# Mutating an antibody Fv against an Ignatzschineriaceae transcriptional regulator

The target was a transcriptional regulator from Ignatzschineriaceae, possibly a single domain of it.

Target sequence: MQLSKFTDLGIRVLLLLSGTTDKTLTIADVADRLSVSKNHLTKIVHFMSKQKWVSTIRGKNGGIQLANSPESYKVGYLIRVLEESLHTNHGIVNCHTPRCVLTPACRLPFLLNAAMNQFYSHLDQYSLQDILSYPIEHIIPLKIN

Starting Fv, numbered sequentially along each chain: VH: QVQLQESGPGLVAPSQSLSITCTVSGFPLTSYSVNWVRQPPGKGLEWLGMIDARGKTYYNSALKSRLSISKDNSKSQVFLKMNSLHTDDTARYYCARVRFGVMDYWGQGTTVTVSS VL: DIVLTQSPASLSASVGETVTITCRASGNAGVNLAWYQQKQGKSPQLLVYYVDRLLDGVPSRFSGSGSGTQYSLKINSLQPDDFGSYYCQHDSEDGVTFGGGTKLEIK

A model of the two together, with the target as the first chain:
Amino acid sequence: MQLSKFTDLGIRVLLLLSGTTDKTLTIADVADRLSVSKNHLTKIVHFMSKQKWVSTIRGKNGGIQLANSPESYKVGYLIRVLEESLHTNHGIVNCHTPRCVLTPACRLPFLLNAAMNQFYSHLDQYSLQDILSYPIEHIIPLKIN
Amino acid sequence: QVQLQESGPGLVAPSQSLSITCTVSGFPLTSYSVNWVRQPPGKGLEWLGMIDARGKTYYNSALKSRLSISKDNSKSQVFLKMNSLHTDDTARYYCARVRFGVMDYWGQGTTVTVSS
Amino acid sequence: DIVLTQSPASLSASVGETVTITCRASGNAGVNLAWYQQKQGKSPQLLVYYVDRLLDGVPSRFSGSGSGTQYSLKINSLQPDDFGSYYCQHDSEDGVTFGGGTKLEIK
Repeated sequence: MQLSKFTDLGIRVLLLLSGTTDKTLTIADVADRLSVSKNHLTKIVHFMSKQKWVSTIRGKNGGIQLANSPESYKVGYLIRVLEESLHTNHGIVNCHTPRCVLTPACRLPFLLNAAMNQFYSHLDQYSLQDILSYPIEHIIPLKIN
Repeated sequence: QVQLQESGPGLVAPSQSLSITCTVSGFPLTSYSVNWVRQPPGKGLEWLGMIDARGKTYYNSALKSRLSISKDNSKSQVFLKMNSLHTDDTARYYCARVRFGVMDYWGQGTTVTVSS
Repeated sequence: DIVLTQSPASLSASVGETVTITCRASGNAGVNLAWYQQKQGKSPQLLVYYVDRLLDGVPSRFSGSGSGTQYSLKINSLQPDDFGSYYCQHDSEDGVTFGGGTKLEIK
């Protein structure tokens, strides 16, 4: 199994902002540093702003910042919300299109959902602060405007 | 240890303004969001608004035109202002720290009575 | 906006009983569902966040569950300290909403 591109980008943005909590970055700065198009980035930043995970500031010295400290964000929660934002279907398996004849007796959706809950529960032992092993400023030069 | 303490006027006349101060300790306002919640006597909880660590504010849409939230990071204080008071604004007012998207620490609350 | 409907509004039970409080959401509430306890004259206290995660120090006789539009708080083997009011809460882009509350009284 693989995280979606949307989730992968979202986590990368949050990690970049976690290393720069005392600074603001523009959309252009973030897009450049993560080597992604501004269009893709604008969509994920808009979603994360609606979740209140990031704070946006307008004006000459504006940009985006993490809305709260990195220890405030549990990893399992972030991934779960990002992955669930992409689905109108709530299951790992689709038992309804086409309809599965085993549905009345089948426990597979229940068992898989229980396993996914354990996956997210394990990741909720960690925050964004726990992911990076050293300050990202040593890897990615940042400019203050 | 995390603590929040609300301080307000107690009694206020209708049509006047309410100002409440939430003084926090044990955490910096530059790292955590703070919610405002009220509870009318004998009734449930109503969210009023939030200020995040960066100073961005969010308001209950039904009350937005009357509410203003601000803070002073250096004094560890968050401020709630509500204009054009009605008797229905009589309630206990709480501030609460946000962590994990929920309110993990609450103040004791302060009672505000709006009465002639 | 998601509206949360709690049931029952009040409940009488004896020490040692098991009770379940229900929170129904008007739309998919997802993961951002929490439960608070409020004892008479006190501030609310967080019990459960992210549907089923217990805050440290909350007794394991409390459990949260649910998904989509149906969520529950279950209290096994009620203790005298468990009586009070319970609120579910959802956090969305439009803000925070609370259920109407459930008052749990000693029978």

All structures were computer models, and their binding was predicted rather than measured.

## VH R99K

VH R99, in CDR-H3, only grazed target E71. Against the starting design, R99K was predicted to make a better binder, and it became the current lead. Lysine brushed target E71 and S72, while VL Y49 lost a hydrogen bond to target K74. These contacts did not explain the gain.

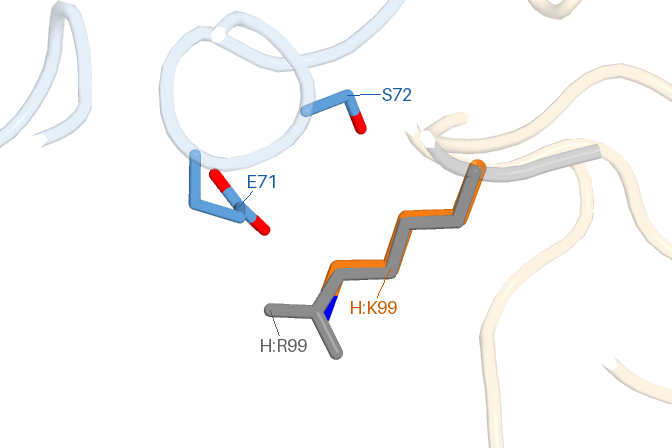
VH R99K beside target E71 and S72, with the old side chain gray, the new one orange and target residues blue. Dashes in these pictures mark polar contacts in a single prediction; only those that persist from model to model count as bonds in the text.

## VH S33P/VL Y50L

VH S33 hydrogen-bonded to target N68, while VL Y50 packed against target K74 and Y77. The model suggested that S33P/Y50L left binding about the same, so the current lead stayed. Proline, which cannot donate hydrogen bonds, simply rested on N68, and leucine kept Y77 but lost K74. New hydrogen bonds from VH S31 to target S69 and E71 may have offset these losses and others in CDR-H2.

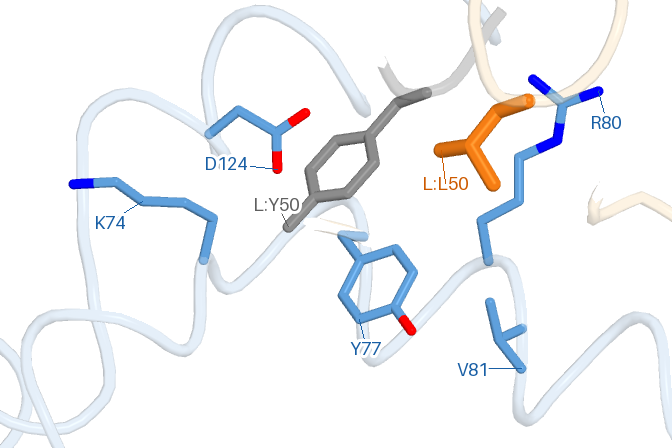
VL Y50L with target K74, Y77 and R80.

## VH R54H

VH R54, in CDR-H2, lay against target S55, Q65 and A67 and hydrogen-bonded to the L66 backbone. The R54H mutant showed poorer predicted binding and was dropped. Histidine kept the L66 bond and added one to Q65, but no longer packed on S55 or A67. A rigid ring perhaps followed this surface less well than flexible arginine.

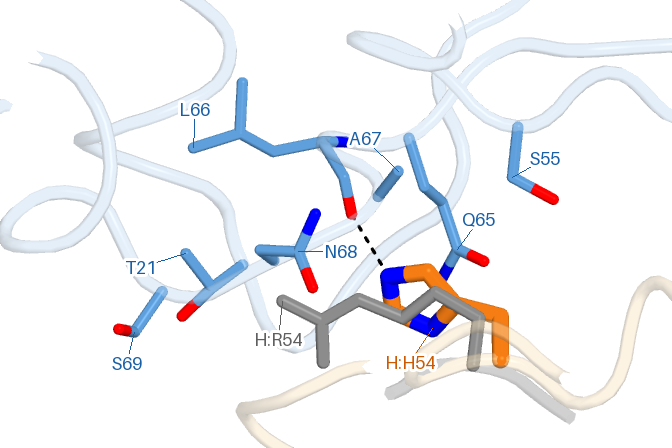
VH R54H with target S55, Q65, L66 and A67.

## VH R54N/VL E93D

This mutant replaced the same arginine along with VL E93, which rested against target K50. With R54N/E93D, affinity was expected to hold steady, and neither mutation was kept. Asparagine hydrogen-bonded to target S55 and the L66 backbone, and aspartate formed a salt bridge with K50. These polar contacts may have made up for lost packing on target A67.

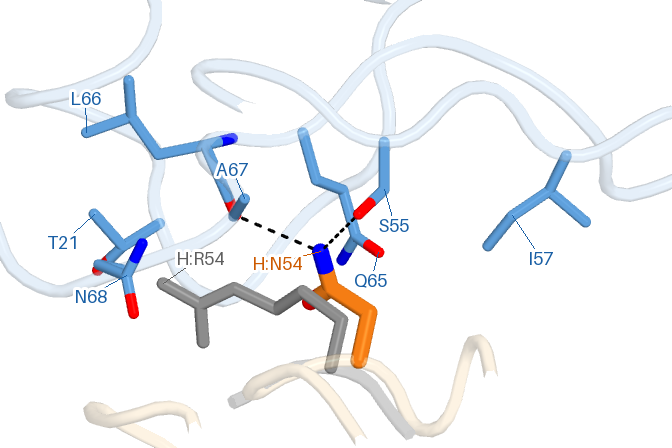
VH R54N with target S55, Q65, L66 and A67.

## VL Y49W

VL Y49, a framework residue, packed against target K74. Carrying Y49W, the binder formed a far weaker predicted interaction than the current lead, and the mutation was discarded. Tryptophan found no stable contact, VL V31 and N32 stopped packing on target Y77, and VL Y50 left K74. The larger ring probably displaced this whole patch.

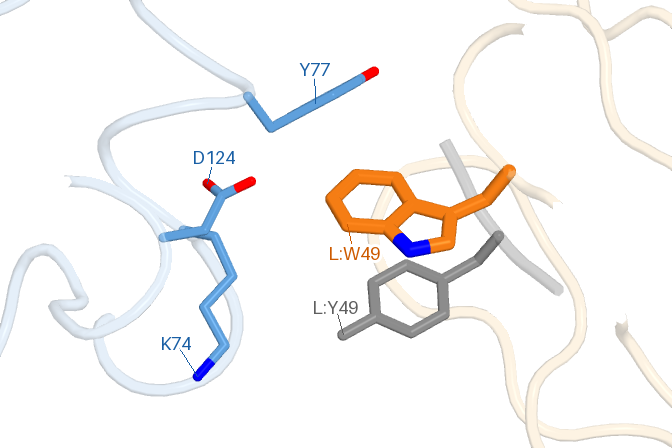
VL Y49W with target K74, Y77 and D124.

## VL N32K

VL N32, in CDR-L1, packed against target Y77 and hydrogen-bonded to it. With N32K engineered in, the Fv was predicted to be a tighter partner, and it became the current lead. Lysine still lay against Y77 but now hydrogen-bonded to target Q51. Its length probably let the hydrocarbon portion cover the ring while the amino group reached a new partner.

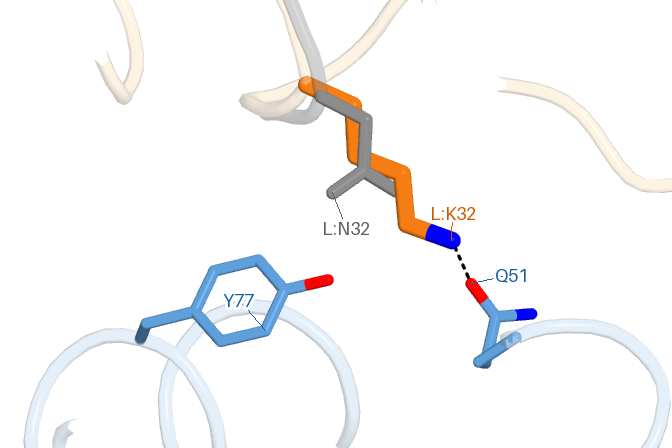
VL N32K with target Q51 and Y77.

## VH R54N/VL Y49R

In the current lead, VH R54 also reached the backbone of target T21, and VL Y49 still leaned on target K74. R54N/Y49R was predicted to leave a far poorer binder and was set aside. Asparagine retained only target Q65 and L66, arginine made no lasting contact, and VL V31 and K32 lost their packing on target Y77. Since R54N had been tolerated in another pairing, Y49R was the likelier cause, perhaps through repulsion from K74, though it was never tested alone.

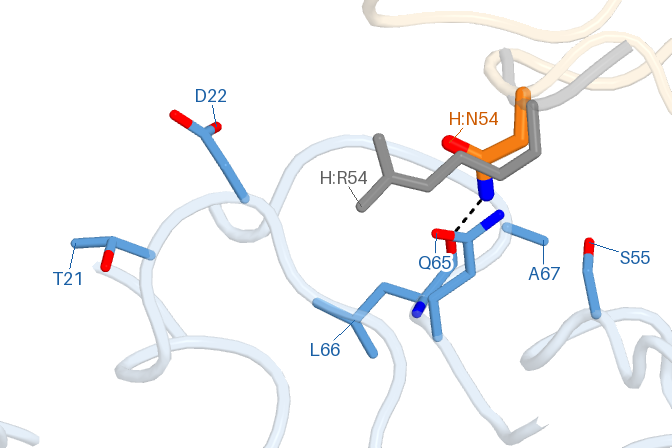
VH R54N with target T21, S55, Q65 and L66.

## VH S31E/VL Y49L

VH S31 shared a backbone-to-backbone hydrogen bond with target S69, and VL Y49 contacted target K74. The modeled complex suggested little change in binding with S31E/Y49L, and the current lead stood. Glutamate preserved the bond and packed on S69, though it sat near the like charge of target E71. Leucine only skimmed K74, yet the Y77 packing survived. Leaving that patch undisturbed may have mattered more than the K74 contact itself.

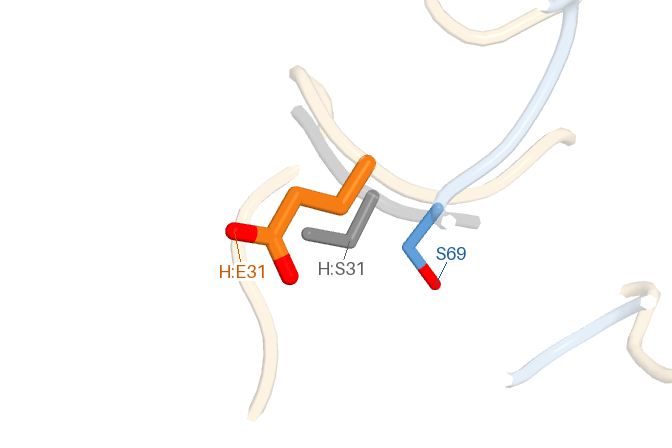
VH S31E with target S69.

## VH R54Y

VH R54 hydrogen-bonded to the backbones of target T21 and L66 and packed on S55, Q65 and A67. The R54Y mutant showed weaker computed binding and was not kept. Tyrosine lay against target S55, I57 and Q65 but made neither backbone bond. As with histidine, a ring seemed ill-suited to this largely polar surface.

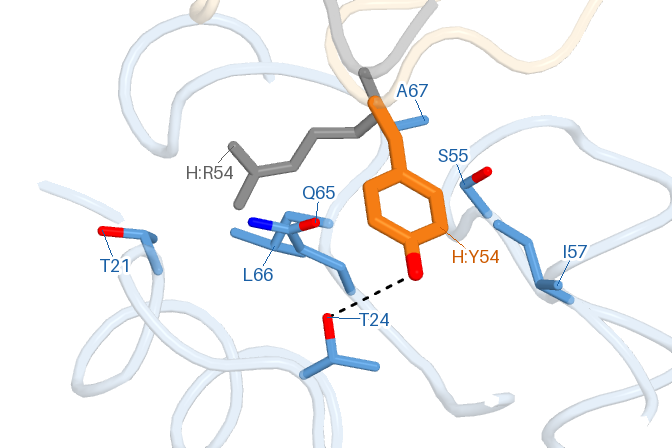
VH R54Y with target T21, S55, I57, Q65 and L66.

## VH A53Q

The backbone of VH A53 hydrogen-bonded to that of target A67. With A53Q, affinity was predicted to fall sharply, so alanine stayed. The model could not place this mutant with confidence, leaving its contacts unknown. Two backbones this close may have left no room for glutamine.

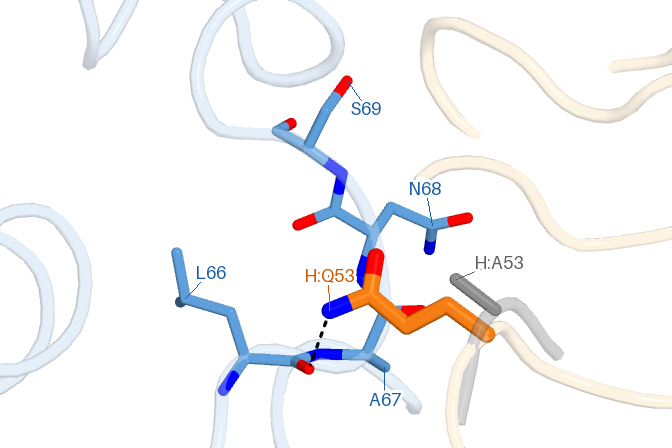
VH A53Q with target L66, A67, N68 and S69.

## VH F100Y/G101F

In CDR-H3, VH F100 packed on target S72 and K74, while VH G101 had no consistent contact. Carrying F100Y/G101F, the binder formed a stronger predicted interaction and became the current lead. Tyrosine kept the same partners, and the new phenylalanine settled against target W53, Y73 and Y77. Filling this aromatic site was a plausible source of the gain, but neither mutation was tested separately.

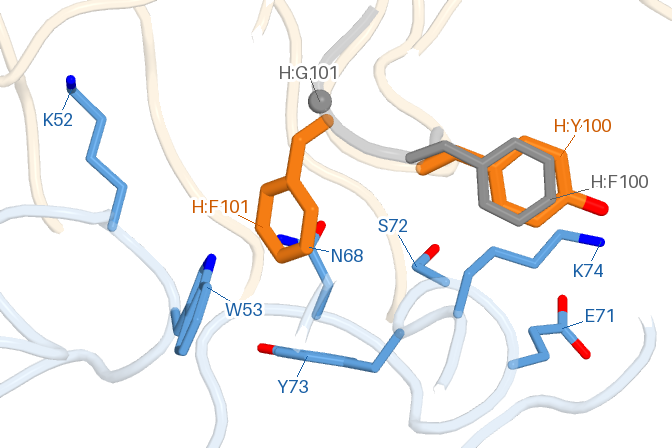
VH F100Y/G101F with target W53, S72, Y73 and K74.

## VH Y100K

VH Y100 rested on target S72 and K74. With Y100K introduced, the Fv was predicted to be a looser partner, and tyrosine was retained. Lysine touched both residues and added a backbone hydrogen bond to S72, while VL D52 lost its bond to target N117. A neutral ring probably suited K74 better than a second positive charge.

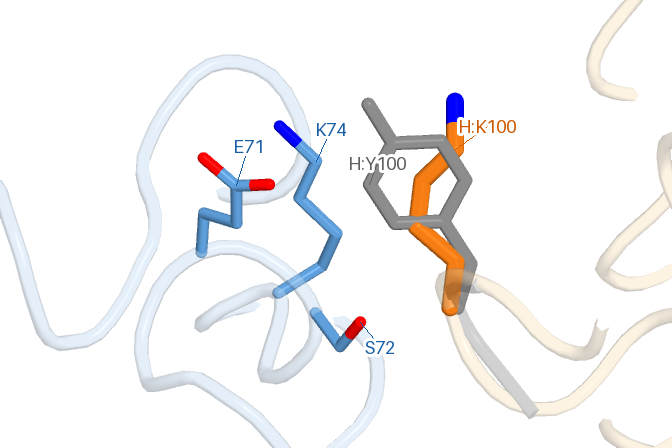
VH Y100K with target E71, S72 and K74.

## VL A29V/V96E

Neither VL A29, in CDR-L1, nor VL V96, in CDR-L3, held a steady contact with the target. A29V/V96E was predicted to leave binding essentially unchanged and was not carried forward. The new side chains also stayed clear of the target, which probably explained the lack of effect.

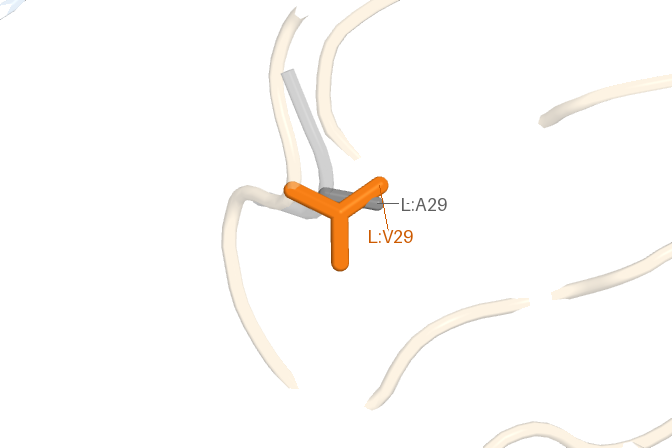
VL A29V, with no target residue near enough to draw.

## VH S31T/VL Y50I

VH S31 made its backbone bond with target S69, and VL Y50 spanned target K74 and Y77. The model suggested that S31T/Y50I loosened binding, and the pair was dropped. Threonine kept the bond and pressed against target S69 and E71, while VH Y32 lost its hydrogen bond to E71. Isoleucine contacted target Y77 and R80 but not K74. Either mutation could have been responsible, and losing K74 had been tolerated in the Y50L pairing.

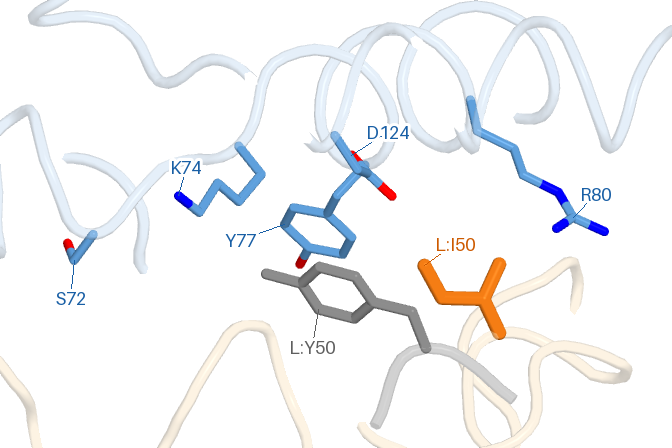
VL Y50I with target K74, Y77 and R80.

## The final design and what the target wants

The best design combined VH R99K/F100Y/G101F with VL N32K. It had a confidently modeled interface and was predicted to bind far better than the starting Fv.

Final sequence: VH: QVQLQESGPGLVAPSQSLSITCTVSGFPLTSYSVNWVRQPPGKGLEWLGMIDARGKTYYNSALKSRLSISKDNSKSQVFLKMNSLHTDDTARYYCARVKYFVMDYWGQGTTVTVSS VL: DIVLTQSPASLSASVGETVTITCRASGNAGVKLAWYQQKQGKSPQLLVYYVDRLLDGVPSRFSGSGSGTQYSLKINSLQPDDFGSYYCQHDSEDGVTFGGGTKLEIK

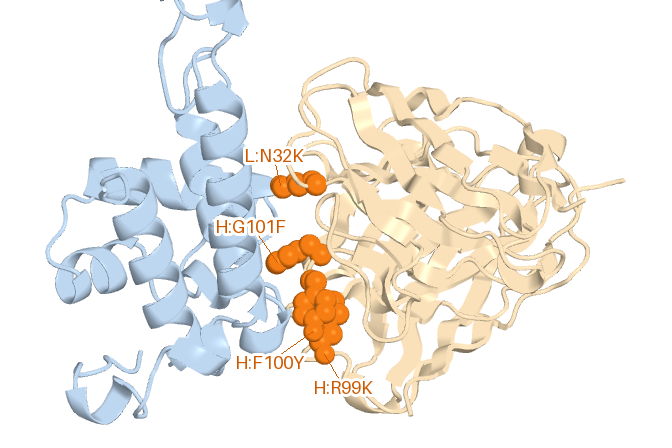
The final complex, with the target pale blue, the binder pale orange and mutated side chains as orange spheres.

The predictions favored a well-covered patch around target Y77, with lysine at VL 32 reaching Q51 and, as a pair, aromatic rings at VH 100 and 101 covering S72, K74, W53 and Y73. Lysine was also preferred to arginine at VH 99.

Along target L66 to S69, they favored keeping the backbone hydrogen bonds, with small alanine at VH 53 and arginine at VH 54, where asparagine was tolerated in one pairing. Salt bridges from VL D91 to target K52 and VL R53 to target D124 persisted, though neither was tested.

The models argued against rings at VH 54, glutamine at VH 53, lysine at VH 100, and tryptophan or probably arginine at VL 49. Tyrosine remained the safest choice at VL 49 and 50.